# A helical minibinder on an allene oxide cyclase barrel-like domain

The target is a protein from Gammaproteobacteria that contains an allene oxide cyclase barrel-like domain. Its site is a face of β-strands bordered by loops, which a 71-residue minibinder meets with two helices.

Target sequence: MACVILLGASTASVADSIKSKTLLTIADAKTSPAVALDLGEPGDTIGDQWLFDQPLLDAERNKIGNDSGVCTRTMVGNSSQYRWTLTLINGTIEVAGREFDQGSSAIGIVGGTGEYQHISGELISFKNSDGTYTNSYLYSGKYHQHKTASGC

Starting binder: DAFIELLEQADAADPEVRRGIIRNVILLAQRRNRRNLVRVRIRKLPDNTIEIEVEGRTFRFQVPPEVLALV

In silico complex, binder last:
């Protein structure tokens, strides 16, 4: 009795909705620290901002682009609102979301240009001990299309 | 697969970046598994090791307690 028949021969499924792509960036806040604007009362207060423009590196720390954005303190001791743009070789990605001081935060991908048109997805950020950030993006984009289209 | 690319980058990265990639992969995979978008299996092994299996590939990493606690 052979119950070990391989069942891997499903070849008819082509669905863009199951494809995901990733982008790994290391945001180099150590080399290019954010500029703090301590607005209102001194110290950590609602409305404080951090403005940043940082090199983006790959896992081997080669430069692959820049990010540019703002962080606004919206809940002292708890969380801030982020918005930033990644400028990459083949286009841009815009993100926005709430980041908690503690734990994990999922930040939404809200738009893109160039190769990132129709991008949707999310990222999760981790602060490294050296002051850089490991940001892992998981996204989907353009519909999968054959290049032999007739030109209609 | 996208997760395979991240996990291969984790192998190539220095320990600080690797830890972040693995932590982020776990969180992203758990989110996507709940939506049935991917089949990523994550389990604990002895000695603070996490095993991640995706599309027939198996990756193992020693991780700190805060990453281990996610699984």
């Amino acid at each position: 009795m052979a119950c070990v028949i391989l069942l891997g021969a499903s070849t008819a499924s082509v669905a863009d909705s199951i494809k995901s792509k990733t982008l790994l960036t290391i945001a180099d806040a150590k080399t290019s620290p954010a500029v703090a604007l301590d607005l209102g009362e001194p110290g950590d207060t609602i409305g404080d901002q951090w403005l940043f423009d940082q090199p983006l590196l790959d896992a081997e720390r080669n430069k692959i682009g820049n990010d540019s954005g703002v962080c606004t303190r919206t809940m002292v001791g708890n969380s801030s609102q982020y918005r930033w743009t990644l400028t990459l070789i083949n286009g841009t990605i815009e993100v926005a979301g709430r980041e908690f001081d503690q734990g994990s935060s999922a930040i939404g991908i809200v738009g893109g240009t160039g190769e990132y048109q129709h991008i949707s997805g999310e990222l999760i950020s981790f602060k490294n001990s050296d002051g850089t950030y490991t940001n892992s993006y998981l996204y989907s984009g353009k519909y999968h299309q054959h290049k032999t289209a007739s030109g209609c | 697969d996208a997760f395979i690319e991240l996990l291969e980058q984790a192998d190539a990265a220095d320990p600080e970046v690797r830890r972040g990639i693995i932590r982020n992969v776990i969180l992203l995979a758990q989110r996507r598994n709940r939506r049935n978008l991917v089949r990523v299996r994550i389990r604990k092994l002895p000695d603070n090791t996490i095993e991640i299996e995706v599309e027939g590939r198996t990756f193992r990493f020693q991780v700190p307690p805060e990453v281990l606690a996610l699984v």

All structures and binding effects described here come from computer prediction, not laboratory measurement. Each candidate is made from the best design so far, called the reference, and compared with it. Swaps always refer to binder residues.

## The two helices on the sheet

The first candidate combines Phe3→Ser, Ile21→Val and Arg31→His. In helix 1, Phe3 rests on target Leu138. In helix 2, Ile21 meets target Leu24, while Arg31 lies against target Ala106 and forms a salt bridge with Glu122. Carrying these swaps, the design is probably a weaker binder than the reference. No reliable pose emerges, but smaller side chains plausibly leave both target leucines less well covered.

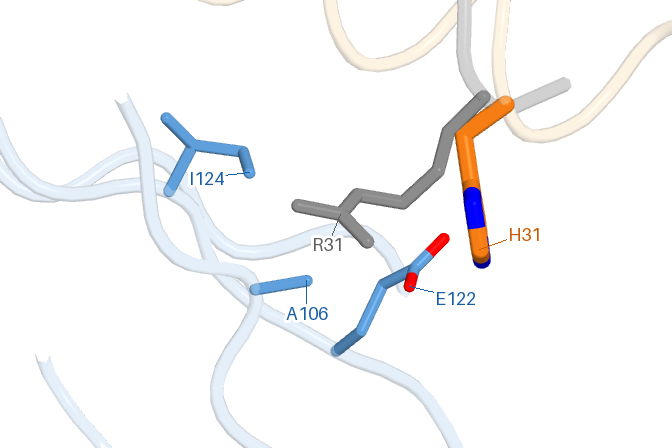
Arg31→His beside target Ala106, Glu122 and Ile124, with the old side chain gray, the new one orange and target residues blue. In every panel, a dashed line is a polar contact in that particular model; the text goes by what most predictions agree on, which may be fewer bonds.

Next come Ala2→Pro, Ala12→Asn and Val38→Thr. Ala2 sits against target Ser20, Lys21 and Thr22, Ala12 grazes target Glu60, and Val38 has no lasting contact. This variant is predicted to bind more tightly and becomes the reference. Pro2 keeps alanine's partners and adds target Leu138, and binder Leu6 now reaches target Leu24. Asn12 and Thr38 make no persistent contact, so proline, which fits well at the start of a helix, is the likeliest contributor.

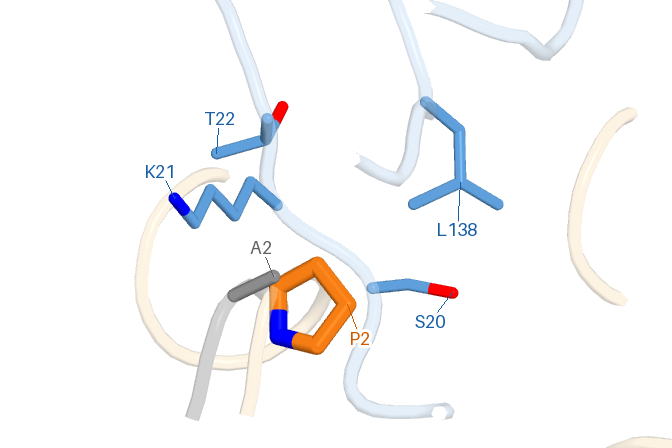
Ala2→Pro with target Ser20, Lys21, Thr22 and Leu138.

Val17→Gln and Arg23→Ser both alter helix 2. Val17 contacts target Ile26, and Arg23 lies on target Phe126 while hydrogen bonding to the backbone of Ser125. On this prediction, the pair would make binding weaker. The pose is uncertain, though a polar glutamine probably suits Ile26 poorly and serine offers Phe126 little surface.

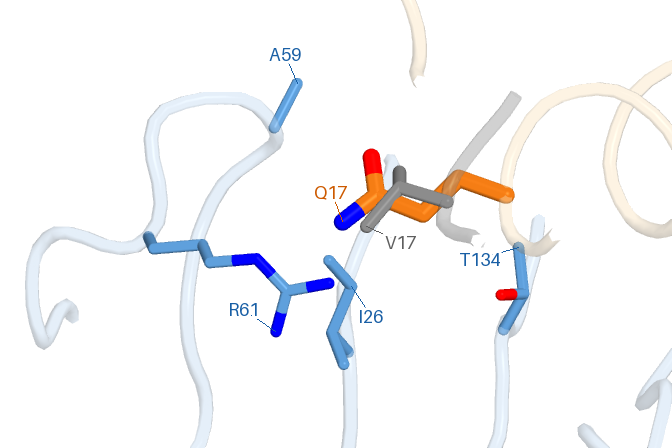
Val17→Gln with target Ile26, Ala59, Arg61 and Thr134.

## The central strands and their neighbours

Another candidate carries Leu6→Asn, Glu16→Gly and Leu27→Phe. Leu6 covers target Thr22 and Leu24, Glu16 hydrogen bonds to target Ser129, and Leu27 meets target Ser104 and Ile124. Per the model, the swaps probably lower affinity sharply, and the binder finds no dependable placement. Any of them could be responsible: asparagine removes nonpolar surface, glycine loosens helices, and phenylalanine may crowd the sheet.

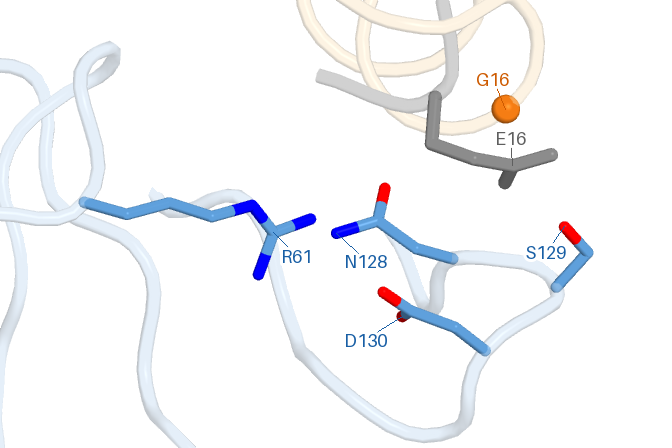
Glu16→Gly with target Arg61, Asn128, Ser129 and Asp130.

Gln9→Tyr comes with Leu28→Lys. Gln9 leans on target Leu24, and Leu28 on target Glu122 and Ile124. With these in place, the target is predicted to be engaged far worse, with no trustworthy pose. Lysine might seem a good partner for Glu122, but burying its charge against Ile124 is probably costly. The bulky tyrosine may also contribute.

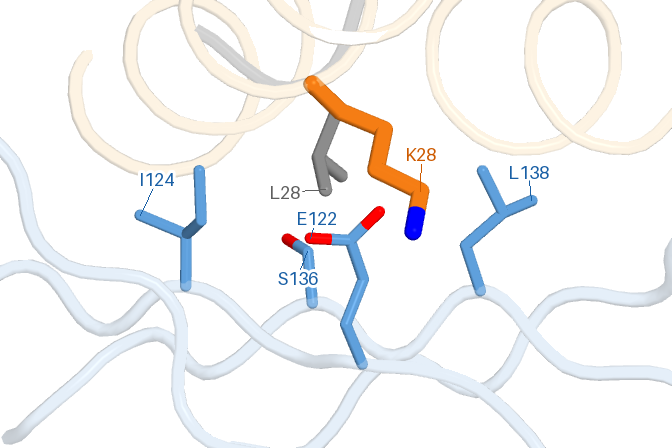
Leu28→Lys, laid onto the earlier design's pose, with target Glu122, Ile124, Ser136 and Leu138.

Phe3→Pro, Asn24→Gln and Leu27→Met change the residue on target Leu138 and two neighbours of target Ile124. Binder Asn24 also hydrogen bonds to target Ser136 and to the backbone of Ile124 and Thr134. If these swaps are made, binding is likely to be much poorer. The complex cannot be placed with confidence. Hydrogen bonds demand close geometry, so glutamine's extra carbon could upset the network, though the other swaps may share the blame.

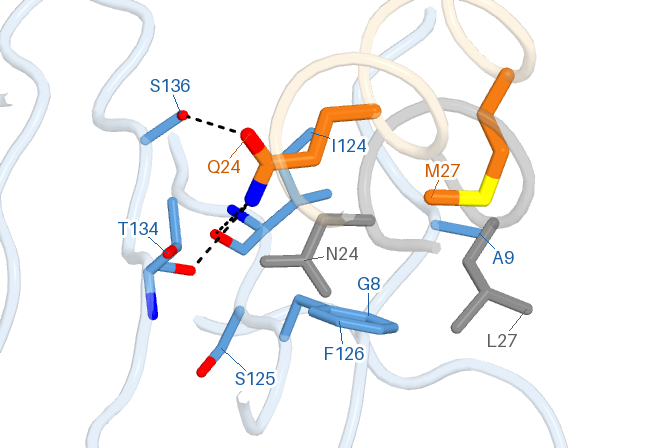
Asn24→Gln and Leu27→Met with target residues including Ile124, Ser125, Phe126, Thr134 and Ser136.

Phe3→His, Glu5→Arg and Ile21→Val affect contacts with target Leu138, Thr22 and Leu24, respectively. Carrying them, the design is probably a much weaker binder, again without a credible pose. As in the first candidate, nonpolar cover is reduced at both target leucines, which suggests a shared cause without separating the swaps.

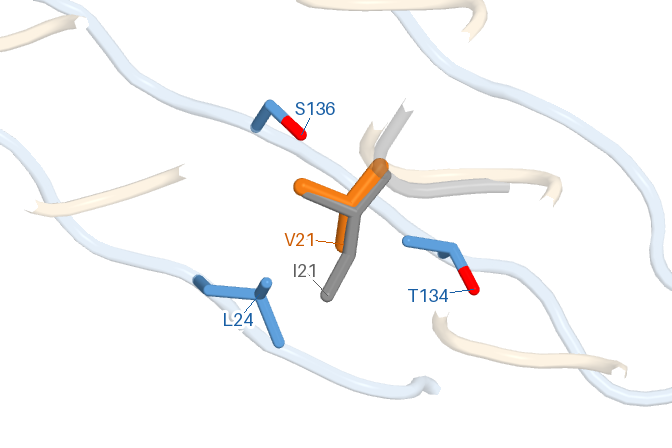
Ile21→Val with target Leu24, Thr134 and Ser136.

## The rim of the site

Pro2→Ala restores the starting residue, alongside Arg19→Gln. Pro2 spans target Ser20, Lys21, Thr22 and Leu138, whereas Arg19 only brushes target Ser129. This variant is expected to bind less tightly. Ala2 gains a backbone hydrogen bond to target Thr22 but loses Leu138. Gln19 reaches target Phe126, and binder Leu28 adds target Ser136 and Leu138. Since the result is poorer despite those gains, it supports a role for proline, although Gln19 clouds the comparison.

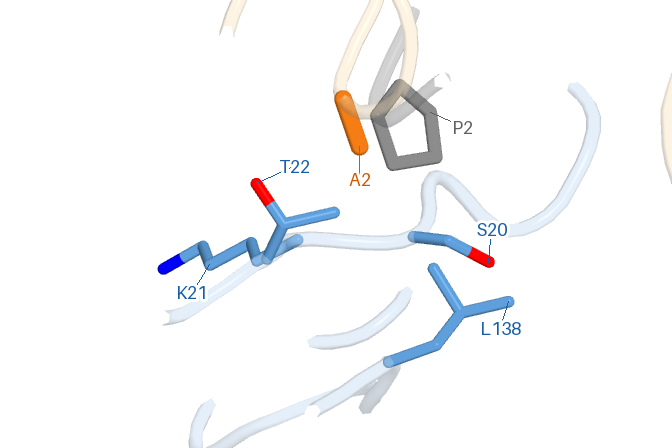
Pro2→Ala with target Ser20, Lys21, Thr22 and Leu138.

Val17→Ile and Arg23→His revisit the positions facing target Ile26 and Phe126, where the arginine also bonds to the Ser125 backbone. On this prediction, they would make binding stronger, and both enter the reference. Ile17 keeps target Ile26 and extends to Arg61, while His23 stays on Phe126 without the hydrogen bond. Binder Glu16 gains target Asn128 and binder Leu28 gains Ser136 and Leu138, though binder Leu6 leaves Leu24. A larger hydrophobe and a compact ring may simply fit this rim better.

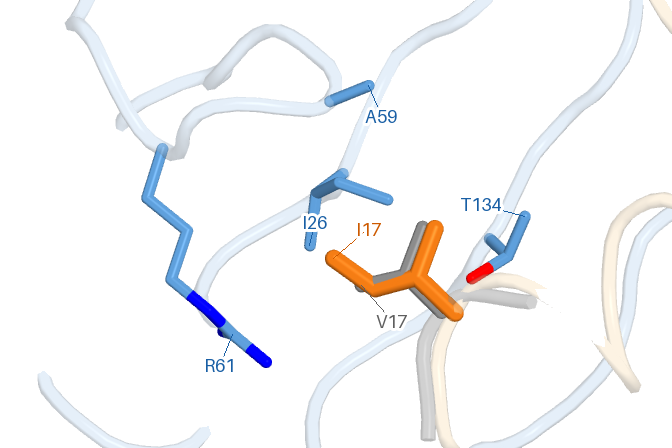
Val17→Ile with target Ile26, Ala59, Arg61 and Thr134.

Phe3→Tyr adds a hydroxyl to the ring on target Leu138, and Glu16→His replaces a residue that touches target Asn128 and hydrogen bonds to Ser129. Per the model, this pair probably lowers affinity. Both new side chains only skim their former partners. Loosened packing on Leu138 may matter, as may the lost hydrogen bonds.

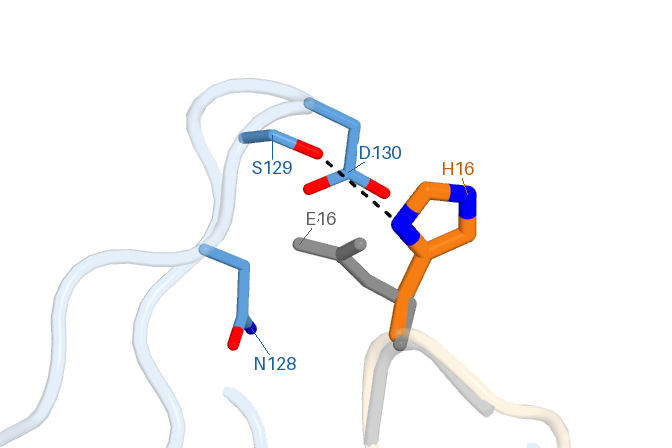
Glu16→His with target Asn128, Ser129 and Asp130.

## Around target Glu122

His23→Leu, Leu28→Gln and Arg32→Met arrive together. His23 lies on target Phe126, and Leu28 among target Glu122, Ile124, Ser136 and Leu138. Arg32 pairs with that glutamate and also touches Leu138. With these swaps in place, the target is expected to be engaged far worse. No convincing pose remains. A polar residue at position 28 is again suspect, here alongside the removal of a neighbouring positive charge.

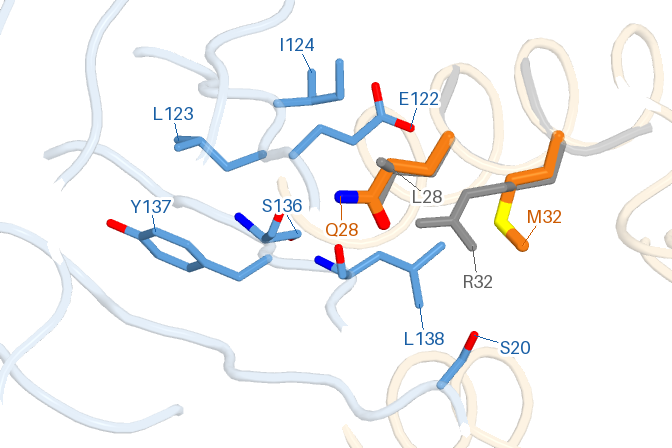
Leu28→Gln and Arg32→Met, laid onto the earlier design's pose, with target residues including Glu122, Ile124, Ser136 and Leu138.

Glu16→Arg, Arg19→Leu and Arg31→Asn rearrange the charges of helix 2. Glu16 bonds to target Ser129, Arg19 now rests on target Phe126, and Arg31 contacts target Ala106 and forms its salt bridge with Glu122. If these swaps are made, binding is likely to be comparable, so the reference stays.

Arg16 sits near the like charge of target Arg61, which binder Ile17 no longer touches. Leu19 keeps Phe126, and Asn31 hardly reaches the target. The contacts do not explain this tolerance. Leucine may compensate, but neither the Ser129 bonds nor the Arg31 salt bridge appears indispensable.

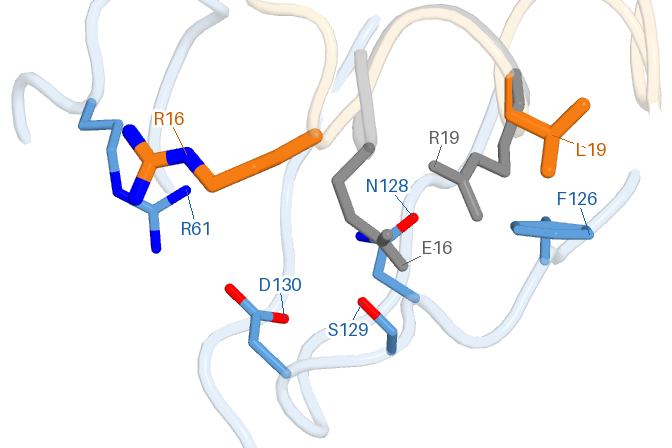
Glu16→Arg and Arg19→Leu with target Arg61, Phe126, Asn128, Ser129 and Asp130.

Pro2→Gln and Arg31→Val change opposite ends of the interface segment, one against target Ser20, Lys21, Thr22 and Leu138, the other against Ala106 and Glu122. Carrying both, the design is probably a far weaker binder. Gln2 keeps proline's partners and adds hydrogen bonds to the backbone of target Lys21 and Tyr139, while Val31 loses touch with the target. Because Asn31 is tolerated, the missing salt bridge is an incomplete explanation. Losing proline's rigidity, or placing β-branched valine in a helix, may add to the cost.

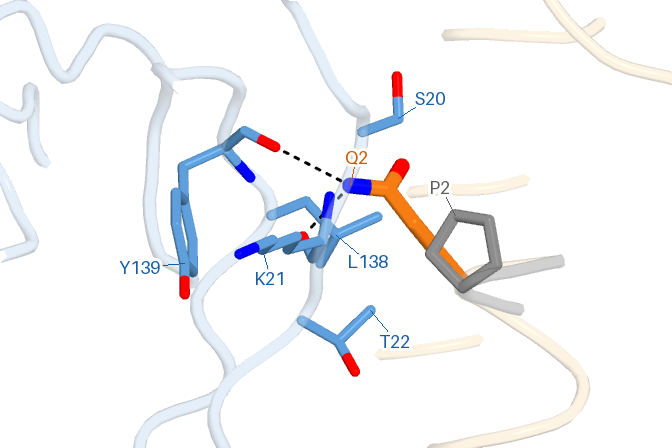
Pro2→Gln with target Ser20, Lys21, Thr22, Leu138 and Tyr139.

Gln9→Ile, Leu28→Ile and Arg31→Lys alter the contact with target Leu24, the packing from Glu122 across to Leu138, and the salt bridge to Glu122. This variant is predicted to bind less tightly. Ile9 keeps Leu24, and Lys31 keeps the bridge but trades target Ala106 for Thr11. Ile28 holds target Ile124 and Leu138 but gives up Glu122 and Ser136, hinting that leucine's shape matters as well as its hydrophobicity.

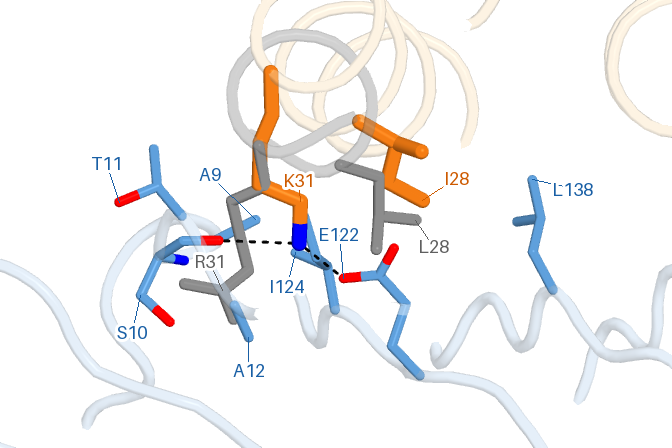
Leu28→Ile and Arg31→Lys with target residues including Thr11, Glu122, Ile124 and Leu138.

## Target Thr22 and Ile26

Glu5→Asp and Leu6→Met change two residues resting on target Thr22, while Arg41→Glu alters a binder strand position with no lasting target contact. On this prediction, the swaps would make binding much stronger, and all three pass into the reference. Met6 stays on Thr22, Asp5 scarcely touches it, and binder Leu28 loses target Ser136. These contacts do not account for the gain. Methionine's flexibility or the more negative overall charge could help, but neither is tested alone.

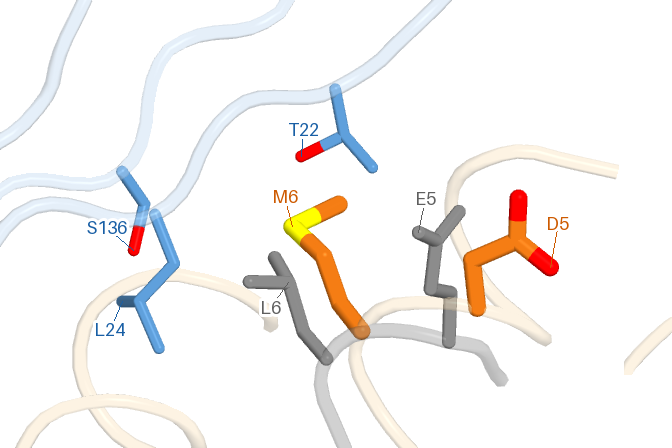
Leu6→Met and Glu5→Asp with target Thr22, Leu24 and Ser136.

Ile17→Thr is joined by two reversions, His23→Arg and Thr38→Val. Ile17 now nestles against target Ile26 and Ala59, His23 lies on target Phe126, and Thr38 has no persistent partner. Per the model, affinity probably falls steeply. Thr17 keeps Ile26 and hydrogen bonds to target Arg61 but loses Ala59. Arg23 regains its bond to the target Ser125 backbone, and binder Leu28 loses target Leu138. The added hydrogen bonds seem not to repay the lost nonpolar packing.

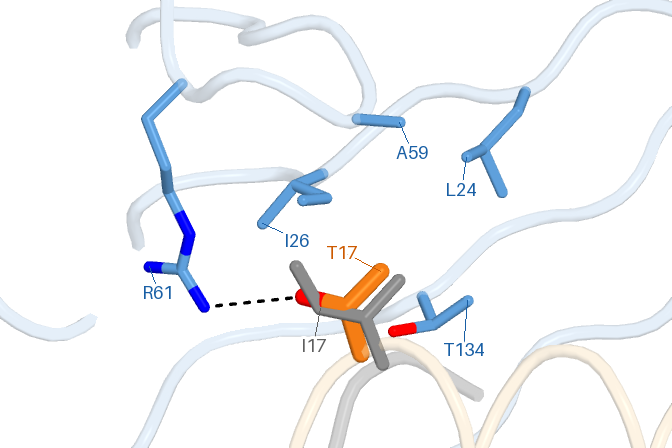
Ile17→Thr with target Leu24, Ile26, Ala59, Arg61 and Thr134.

## What this target wants

The best design carries Ala2→Pro, Glu5→Asp, Leu6→Met, Ala12→Asn, Val17→Ile, Arg23→His, Val38→Thr and Arg41→Glu. It is predicted to bind far better than the starting binder, with a confidently modelled interface.

Final binder: DPFIDMLEQADNADPEIRRGIIHNVILLAQRRNRRNLTRVEIRKLPDNTIEIEVEGRTFRFQVPPEVLALV

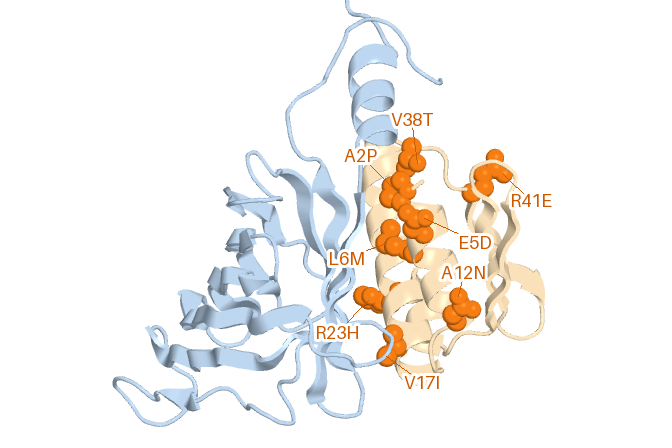
The whole final complex, with the target pale blue, the binder pale orange and side chains that differ from the start shown as orange spheres.

The predictions favor well-fitted nonpolar cover across the sheet, although swaps always come in groups and single-position preferences remain inferences. Helix 1 does best with Pro2 and Phe3 at target Leu138 and Met6 on target Thr22. Helix 2 does best with Ile17 on target Ile26, Ile21 on target Leu24, His23 on target Phe126, and Leu27 and Leu28 over target Ile124.

Among polar contacts, the predictions favor keeping binder Asn24, with its short reach to the target strands, and Arg32 beside target Glu122, though each is replaced in only one candidate. Binder Glu16 and Arg31 are useful defaults that can be exchanged in at least one combination. They disfavor polar replacements at binder positions 3, 6, 17 and 28, a smaller side chain at 21, and trading close packing for extra hydrogen bonds.